Mutating a nanobody against YjcQ

The target is the YjcQ protein from Cytobacillus oceanisediminis: MKNTTGKLKRETRRIANLTRVKKFLGEGKMNRKKLLYSILKEIEQGNEPKQSDYELDDEQWGELAELIRSEGFARNIMIQYADDTVYYVGYHSAKITMSGLEFLEENNAFTKTYKGIKEVRDWLKL

The starting nanobody and initial reference, numbered sequentially like the target: EVQLVESGGGLVQAGGSLRLSCVASGIDVGRYTLAWYRQPPGNERDWVATIPKSGTYYADSVKGRFTVSRDNAKNTLYLQMNSLEPEDTATYYCWDQYNAIWGQGTLVTVSS

The two are predicted to dock like this:
């Protein structure tokens, strides 16, 4: 049935967004988890993740922000749409949630290699 | 290094108009999503307007009164504010999404 409930529409969009993020980030599912880990870790520390630190284009940046919000990993992310396309993302008021903290805990092996935002580009290539 | 410098703020009577400027260096304003925010006295920053590569978008509270635009030759973002109200009193900031860089702000005071 066409998406007549908000819950079904959000789930369909979430699935499509995950597929696009994987495609645009290239090879391996590991980069998606690393991107999420880095962004959530920086939010947890009170930092503002920057698009330029990850060298993502506007579409990739928007898809990642939408994934974080739809999974409930952080709140107060400013995300704005034109039609179905995210055109604006702001993390300046973002706060990590308990679900985001659980994600960090479940992926805590990354603490051994993640050295912070200044090293993130090199870290993503490992 | 990316810098954004706002100007054009001042004191204006209700119903008046004002044009703010944000001069950028280190980025091409035609290639990046830029935005205006404002911070009323004693409050948090509120989103005002966004200008991505194509289109313009506004907070409901300013639609029809404010217009965001850019001049690529001057590498400058503008906010034209018409029909100003006392509730528009705030420090106005320019913001660059890609680098997460704010300008220093320019104060707009709207008197009754």
């Amino acid at each position: 049935m066409k998406n007549t409930t908000g819950k079904l529409k959000r789930e369909t969009r979430r699935i499509a967004n995950l597929t696009r993020v994987k495609k645009f980030l290239g090879e391996g599912k590991m980069n998606r988890k690393k991107l999420l880990y880095s962004i959530l870790k920086e939010i947890e520390q009170g930092n503002e993740p920057k698009q330029s630190d990850y060298e993502l284009d506007d579409e990739q940046w928007g898809e990642l922000a939408e994934l974080i919000r739809s999974e409930g990993f952080a709140r107060n992310i400013m995300i704005q749409y034109a039609d179905d396309t995210v055109y604006y993302v702001g993390y300046h008021s973002a706060k990590i949630t308990m679900s985001g903290l659980e994600f960090l805990e479940e992926n805590n092996a990354f603490t051994k290699t993640y050295k912070g935002i200044k090293e993130v580009r090199d870290w993503l290539k490992l | 290094e990316v810098q954004l410098v706002e100007s054009g703020g001042g004191l204006v009577q209700a119903g008046g108009s004002l044009r703010l400027s944000c001069v950028a260096s280190g980025i091409d304003v035609g290639r990046y999503t830029l935005a205006w925010y404002r911070q009323p006295p004693g409050n948090e920053r509120d989103w005002v307007a966004t200008i991505p590569k194509s289109g313009t978008y506004y907070a409901d509270s300013v639609k029809g009164r404010f217009t965001v635009s850019r001049d690529n030759a001057k590498n400058t973002l503008y906010l034209q504010m018409n029909s100003l109200e006392p509730e528009d009193t705030a420090t106005y900031y320019c913001w660059d999404q890609y680098n997460a860089i704010w300008g220093q702000g320019t104060l707009v005071t709207v008197s009754s």

All structures and binding outcomes here are computational predictions, and none has been measured.

What consequence is T33V/A35G/Y57V predicted to have for binding? The binder's Thr33 and Ala35, in CDR1, graze target Tyr88, while its CDR2 Tyr57 rests against target Ala82 and Tyr87.

Result: Predicted binding becomes weaker. The variant cannot be placed reliably on the target, and the mutations' separate effects are unknown.

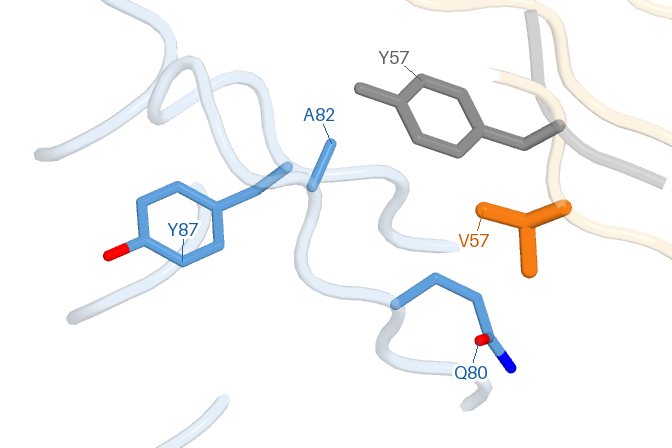
Y57V near target Gln80, Ala82 and Tyr87, with the old side chain gray, the new one orange and target residues blue. In every panel, a dashed line is a polar contact in that particular model; the description keeps to bonds found in a majority of the models.

Is G30S/Y32V/Q97K predicted to strengthen or weaken binding? The binder's Gly30 and Tyr32, in CDR1, make no lasting contact. Its CDR3 Gln97 hydrogen-bonds to target Gln51 and the Val89 backbone.

Result: Predicted to weaken it greatly, with no dependable binding geometry. Lysine cannot accept hydrogen bonds as glutamine does, a plausible cause, though the CDR1 mutations may contribute.

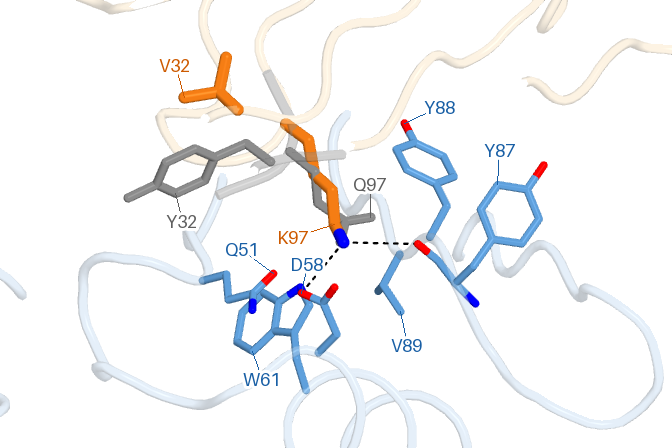
Q97K and Y32V with target Gln51, Tyr88 and Val89.

How would you summarise the predicted effect of T33N/N99H? The binder's Thr33 brushes target Asp58, Tyr87 and Tyr88, and its CDR3 Asn99 hydrogen-bonds to target Ser52.

Result: Enhanced predicted binding, making this the reference. Asn33 hydrogen-bonds to target Asp58 and lies against Tyr88. His99 makes only glancing contact, and binder Tyr98 loses a backbone bond to target Gln51. Asparagine's longer polar reach may outweigh those losses, but neither mutation is tested alone.

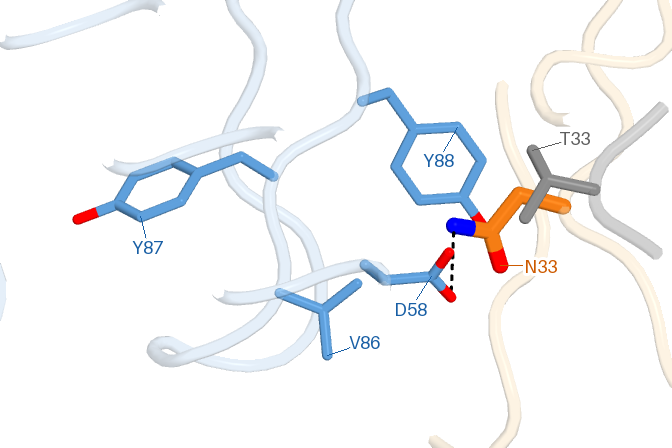
T33N beside target Asp58, Tyr87 and Tyr88.

What should Y57S/Q97L/Y98Q do to binding? Binder Tyr57 touches target Ala82, binder Gln97 bonds to target Gln51 and Val89, and the binder's CDR3 Tyr98 lies along the target helix at Gln51 and Ser52.

Result: Predicted binding becomes much weaker, and the complex is uncertain. Losing an amide and two aromatic rings together probably removes too much of the contact surface.

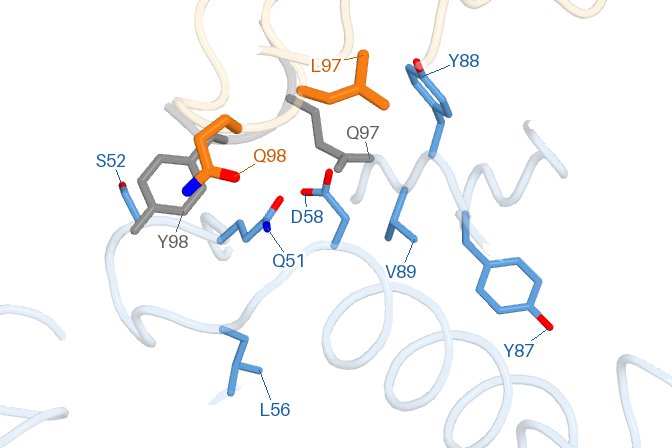
Q97L and Y98Q overlaid on the reference pose, near target Gln51, Ser52 and Val89.

Is A100N predicted to strengthen or weaken binding? The binder's Ala100, in CDR3, sits against Lys50 in a target loop.

Result: Predicted to weaken it greatly. No reliable complex emerges, which suggests that asparagine is too large for the space beside this loop.

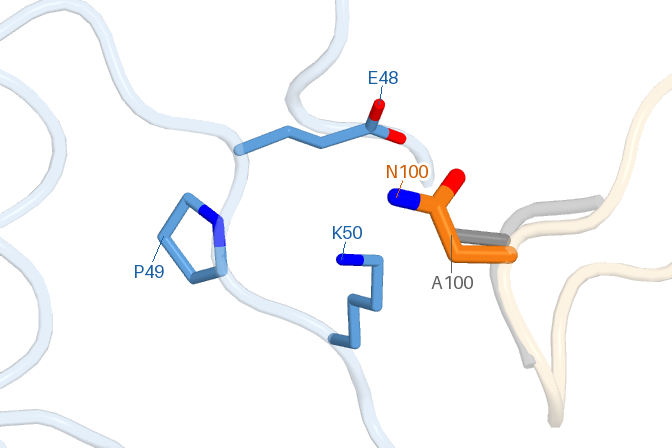
A100N overlaid on the reference pose, beside target Glu48, Pro49 and Lys50.

How would you summarise the predicted effect of S54R? The binder's Ser54, in CDR2, has no consistent partner on the target.

Result: Essentially unaltered predicted binding, so the reference stays. Arg54 finds no regular partner either, and its charge presumably just meets solvent.

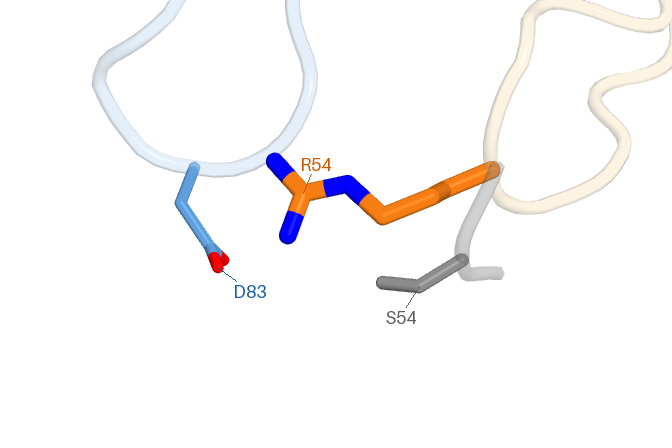
S54R with target Asp83.

What consequence is N33R/I51L predicted to have? Binder Asn33 hydrogen-bonds to target Asp58 and touches Tyr88, which the binder's CDR2 Ile51 only skims.

Result: Little or none; predicted binding is about the same, and neither mutation is kept. Arg33 forms a salt bridge with target Asp58 and bonds to the Tyr87 backbone, while Leu51's backbone bonds to target Tyr88. The cost of desolvating and immobilising arginine may cancel these gains.

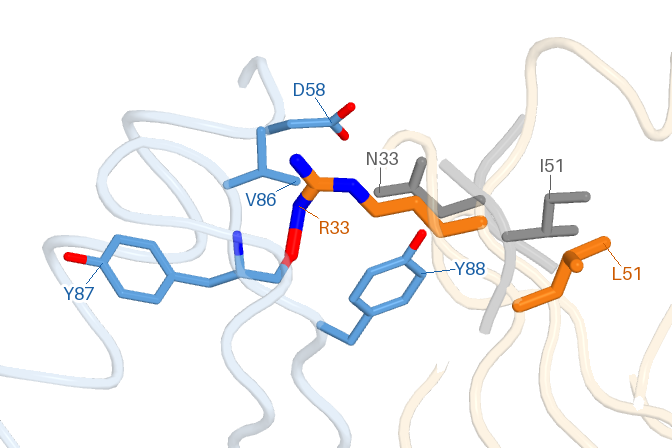
N33R and I51L with target Asp58, Val86, Tyr87 and Tyr88.

Is T50A/S54R/Y57V predicted to strengthen or weaken binding? In the binder's CDR2, Thr50 leans on target Tyr88, Ser54 is free, and Tyr57 meets target Ala82.

Result: Predicted to strengthen it, and all three mutations enter the reference. Ala50 still meets target Tyr88, Arg54 grazes target Ala82, Asp83 and Thr85, and Val57 brushes target Gln80 and Tyr81. These faint contacts hardly explain the gain. S54R alone was neutral, so perhaps the smaller side chains let CDR2 settle better against the target's strands.

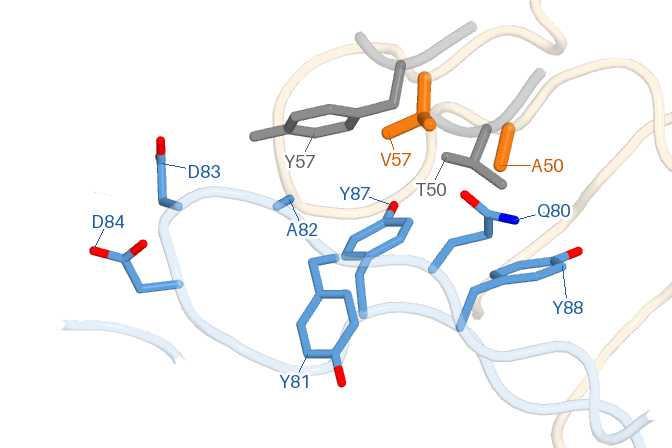
Y57V and T50A near target Gln80, Tyr81, Ala82 and Tyr88.

How would you summarise the predicted effect of A35I/Q97W/A100H? The binder's Ala35 touches target Tyr88 and its Ala100 touches target Lys50. Binder Gln97 bonds to target Gln51 and Val89, next to Trp61.

Result: Greatly reduced predicted binding, with no trustworthy placement. Every mutation adds bulk where the partners already touch, so crowding is a likely cause.

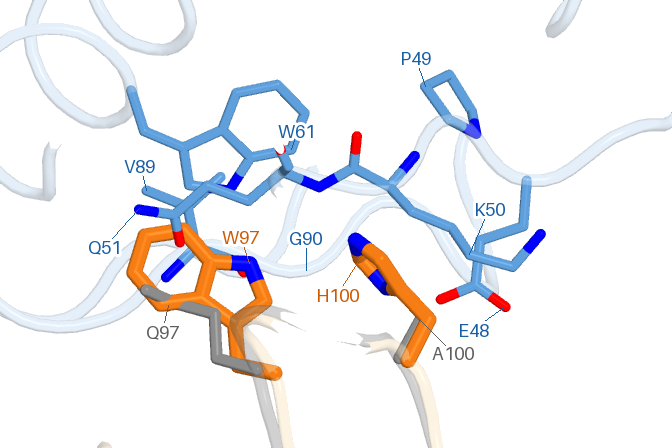
Q97W and A100H overlaid on the reference pose, near target Lys50, Gln51, Trp61 and Val89.

What should R31E do to binding? The binder's Arg31, in CDR1, makes no regular contact with the target.

Result: Next to nothing; predicted binding is about the same, and the reference stands. Glu31 also stays clear of the target, probably too far away for the charge reversal to matter.

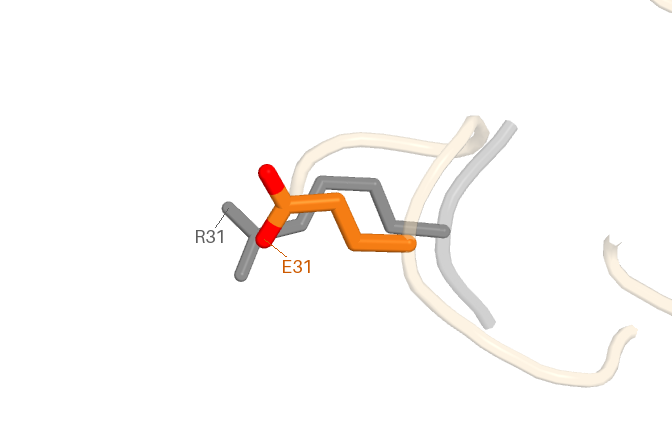
R31E, with no target residue close enough to draw.

Is N33I/W95R predicted to strengthen or weaken binding? Binder Asn33 now hydrogen-bonds to the backbone of target Tyr87, and the binder's CDR3 Trp95 covers target Tyr88 and Gly90.

Result: Predicted to weaken it. Arg95 gains a salt bridge to target Glu48 and a hydrogen bond to Tyr88, but loses Gly90. Ile33 touches target Asp58 and Tyr87 without bonding, and binder Ala50 shifts from target Tyr88 to Tyr87. The new polar links apparently cannot replace a broad ring and a backbone hydrogen bond.

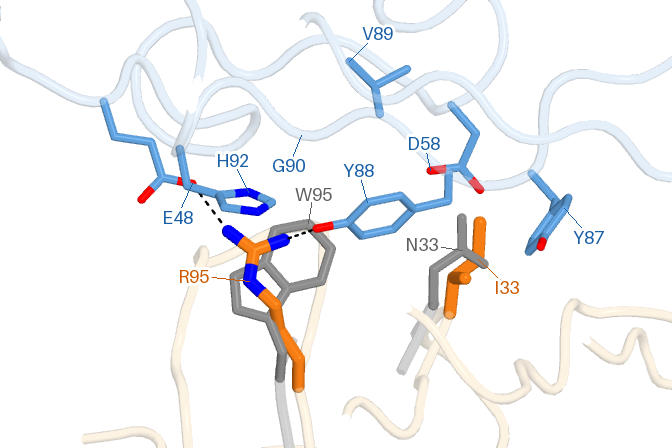
W95R and N33I with target Glu48, Asp58, Tyr87, Tyr88 and Gly90.

How would you summarise the predicted effect of A100S? Binder Ala100 still rests against target Lys50.

Result: Enhanced predicted binding, and Ser100 joins the reference. It keeps the contact with target Lys50 and adds a hydrogen bond to Glu48. A hydroxyl seems small enough to fit where asparagine's amide did not.

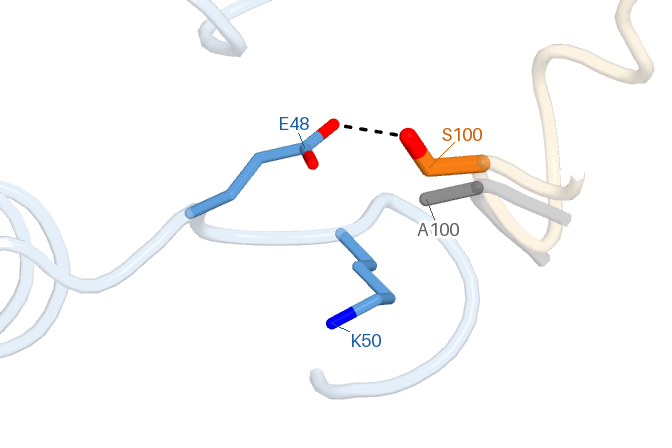
A100S beside target Glu48 and Lys50.

What consequence is Y98D predicted to have? Binder Tyr98 lies against target Gln51 and Ser52, and its backbone hydrogen-bonds to Ser52.

Result: Predicted binding becomes much weaker, with no clear binding arrangement. Aspartate gives up the ring's broad surface and brings negative charge near target Glu55 and Asp58, and either could hurt.

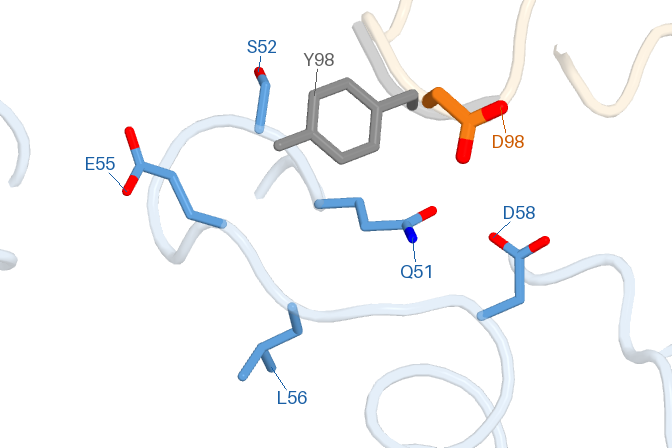
Y98D overlaid on the reference pose, near target Gln51, Ser52, Glu55 and Asp58.

Is A50T/H99N/S100A predicted to strengthen or weaken binding? Binder Ala50 touches target Tyr88, binder His99 skims target Lys50 and Ser52, and binder Ser100 bonds to target Glu48.

Result: Predicted to weaken it greatly. With these starting residues restored, Thr50 touches target Tyr87 and Tyr88, Asn99 makes only light contact, and Ala100 cannot bond to target Glu48. That lost bond probably explains part of the drop, and its size hints that Ala50 or His99 matters too.

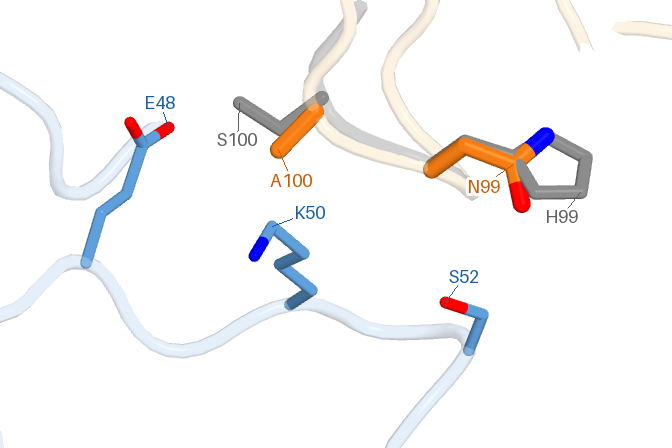
S100A and H99N with target Glu48, Lys50 and Ser52.

How would you summarise the predicted effect of P52I/Y98H? The binder's CDR2 Pro52 presses against target Tyr88, and its Tyr98 covers target Gln51 and Ser52.

Result: Greatly reduced predicted binding. The variant has no reliable placement, and this pair cannot show whether the bulkier isoleucine, the smaller histidine ring or both are responsible.

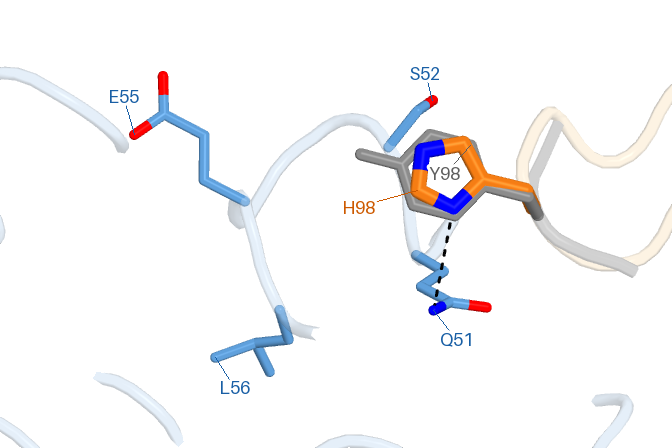
Y98H near target Gln51, Ser52, Glu55 and Leu56.

What should Q97P do to binding? Binder Gln97 links target Gln51 and the Val89 backbone through hydrogen bonds, and also touches Tyr88.

Result: Predicted binding becomes much weaker. Pro97 retains only the contact with target Tyr88, and a new bond from binder Trp47 to that tyrosine does not compensate. Glutamine's amide appears to be an anchor, consistent with every other variant that replaced it, though proline may also distort CDR3.

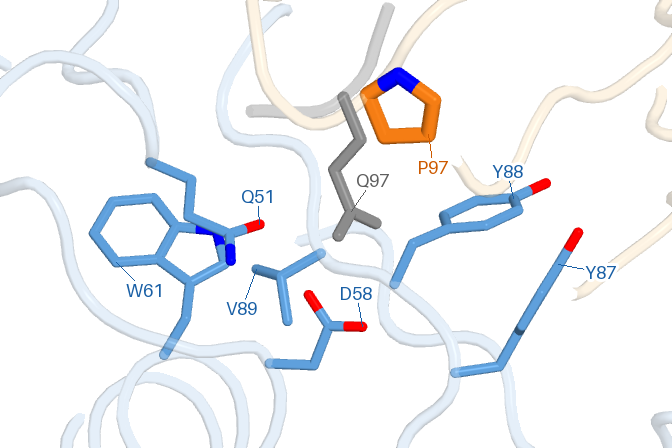
Q97P with target Gln51, Trp61, Tyr88 and Val89.

Is Y98H alone predicted to strengthen or weaken binding? Binder Tyr98 contacts target Gln51 and Ser52, with backbone bonds to the latter.

Result: Predicted to weaken it greatly. His98 keeps those contacts and even adds a hydrogen bond to target Gln51, so the contacts do not explain the loss. Tyrosine's larger, less polar ring may cover this helix better than histidine, glutamine or aspartate can.

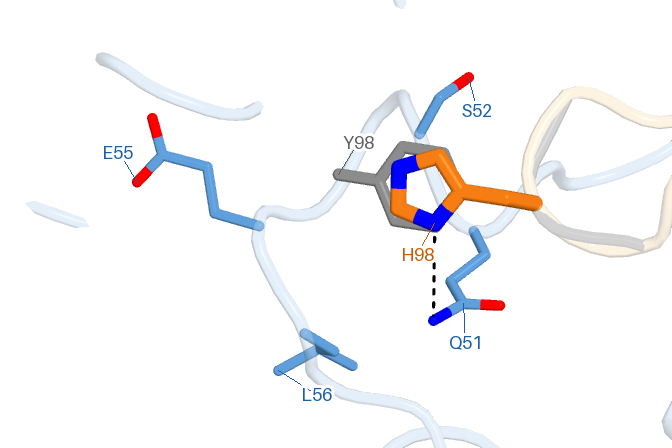
Y98H beside target Gln51, Ser52, Glu55 and Leu56.

How would you summarise the predicted effect of S100D? Binder Ser100 hydrogen-bonds to target Glu48 and touches Lys50.

Result: Greatly reduced predicted binding, with no settled complex. Although target Lys50 offers a positive charge, Glu48 would likely repel aspartate. Neutral asparagine also fared badly here, so size is probably involved as well.

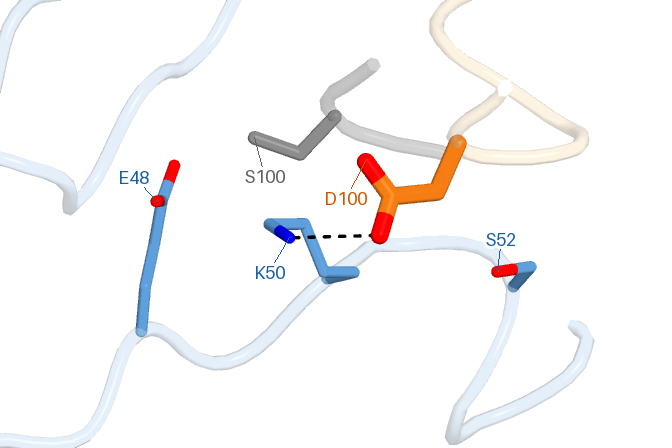
S100D with target Glu48, Lys50 and Ser52.

What consequence is P52G predicted to have? The ring of binder Pro52 sits against target Tyr88.

Result: Predicted binding becomes much stronger, and this variant becomes the reference. Gly52 hydrogen-bonds through its backbone to target Tyr88. Elsewhere, binder Arg54 gains a salt bridge to target Glu59, and binder Asn33 and Tyr37 gain contacts with target Tyr87 and Met78, respectively. Removing proline's ring frees a backbone NH and adds flexibility, which probably lets CDR2 close around the tyrosine.

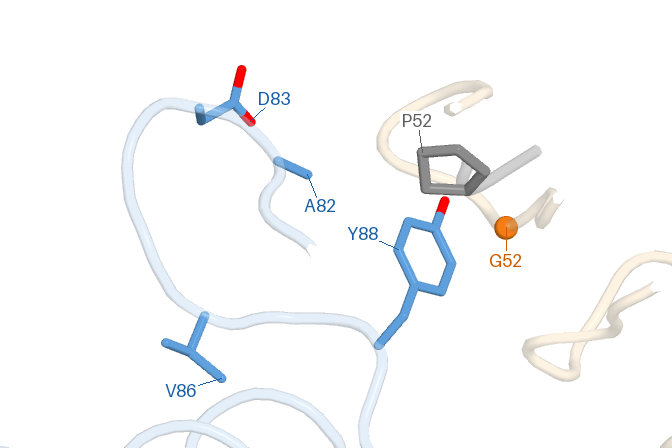
P52G with target Ala82, Asp83, Val86 and Tyr88.

The best design overall carries T33N/T50A/P52G/S54R/Y57V/N99H/A100S. It has a confidently modelled interface and is predicted to bind far better than the start: EVQLVESGGGLVQAGGSLRLSCVASGIDVGRYNLAWYRQPPGNERDWVAAIGKRGTVYADSVKGRFTVSRDNAKNTLYLQMNSLEPEDTATYYCWDQYHSIWGQGTLVTVSS

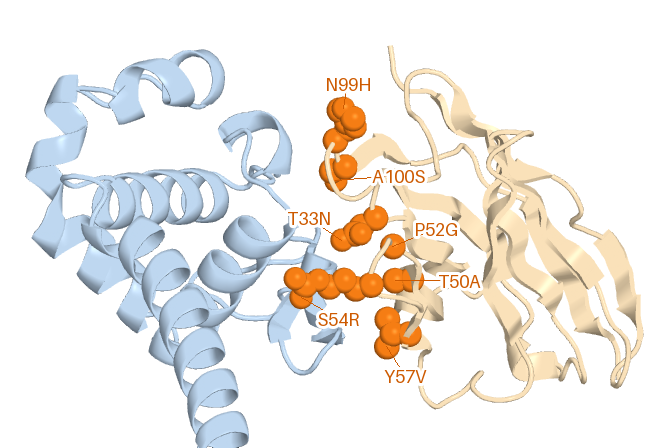
The final complex, with the target pale blue, the binder pale orange and side chains that differ from the start as orange spheres.

Against YjcQ, the predictions favor a CDR3 that spans the target's strands and the helix and loop nearby. Binder position 97 wants glutamine, bonding to target Gln51 and the Val89 backbone. Position 98 wants tyrosine over target Gln51 and Ser52, and position 100 wants a small hydrogen-bond donor, serine, for target Glu48. Binder Trp95 and the framework residues Tyr37, Trp47 and Trp102 supply aromatic cover for target Met78, Gln80, Gly90 and His92, although those framework positions were never varied.

Around target Tyr88, the predictions favor compact binder residues: glycine at 52 most clearly, with alanine at 50 and valine at 57 supported only in combination. Binder position 33 seems to suit a polar side chain that reaches the target Tyr87 backbone. Binder Arg54, neutral when tried alone, pairs with target Glu59 and Asp83 in the final model.

The predictions argue against replacing the binder's Gln97 or Tyr98, or putting anything larger than serine, especially an acid, at its position 100. They also caution against trading away aromatic surface at binder positions 95 and 98 for an extra salt bridge or hydrogen bond, since variants that did so were predicted to bind more weakly.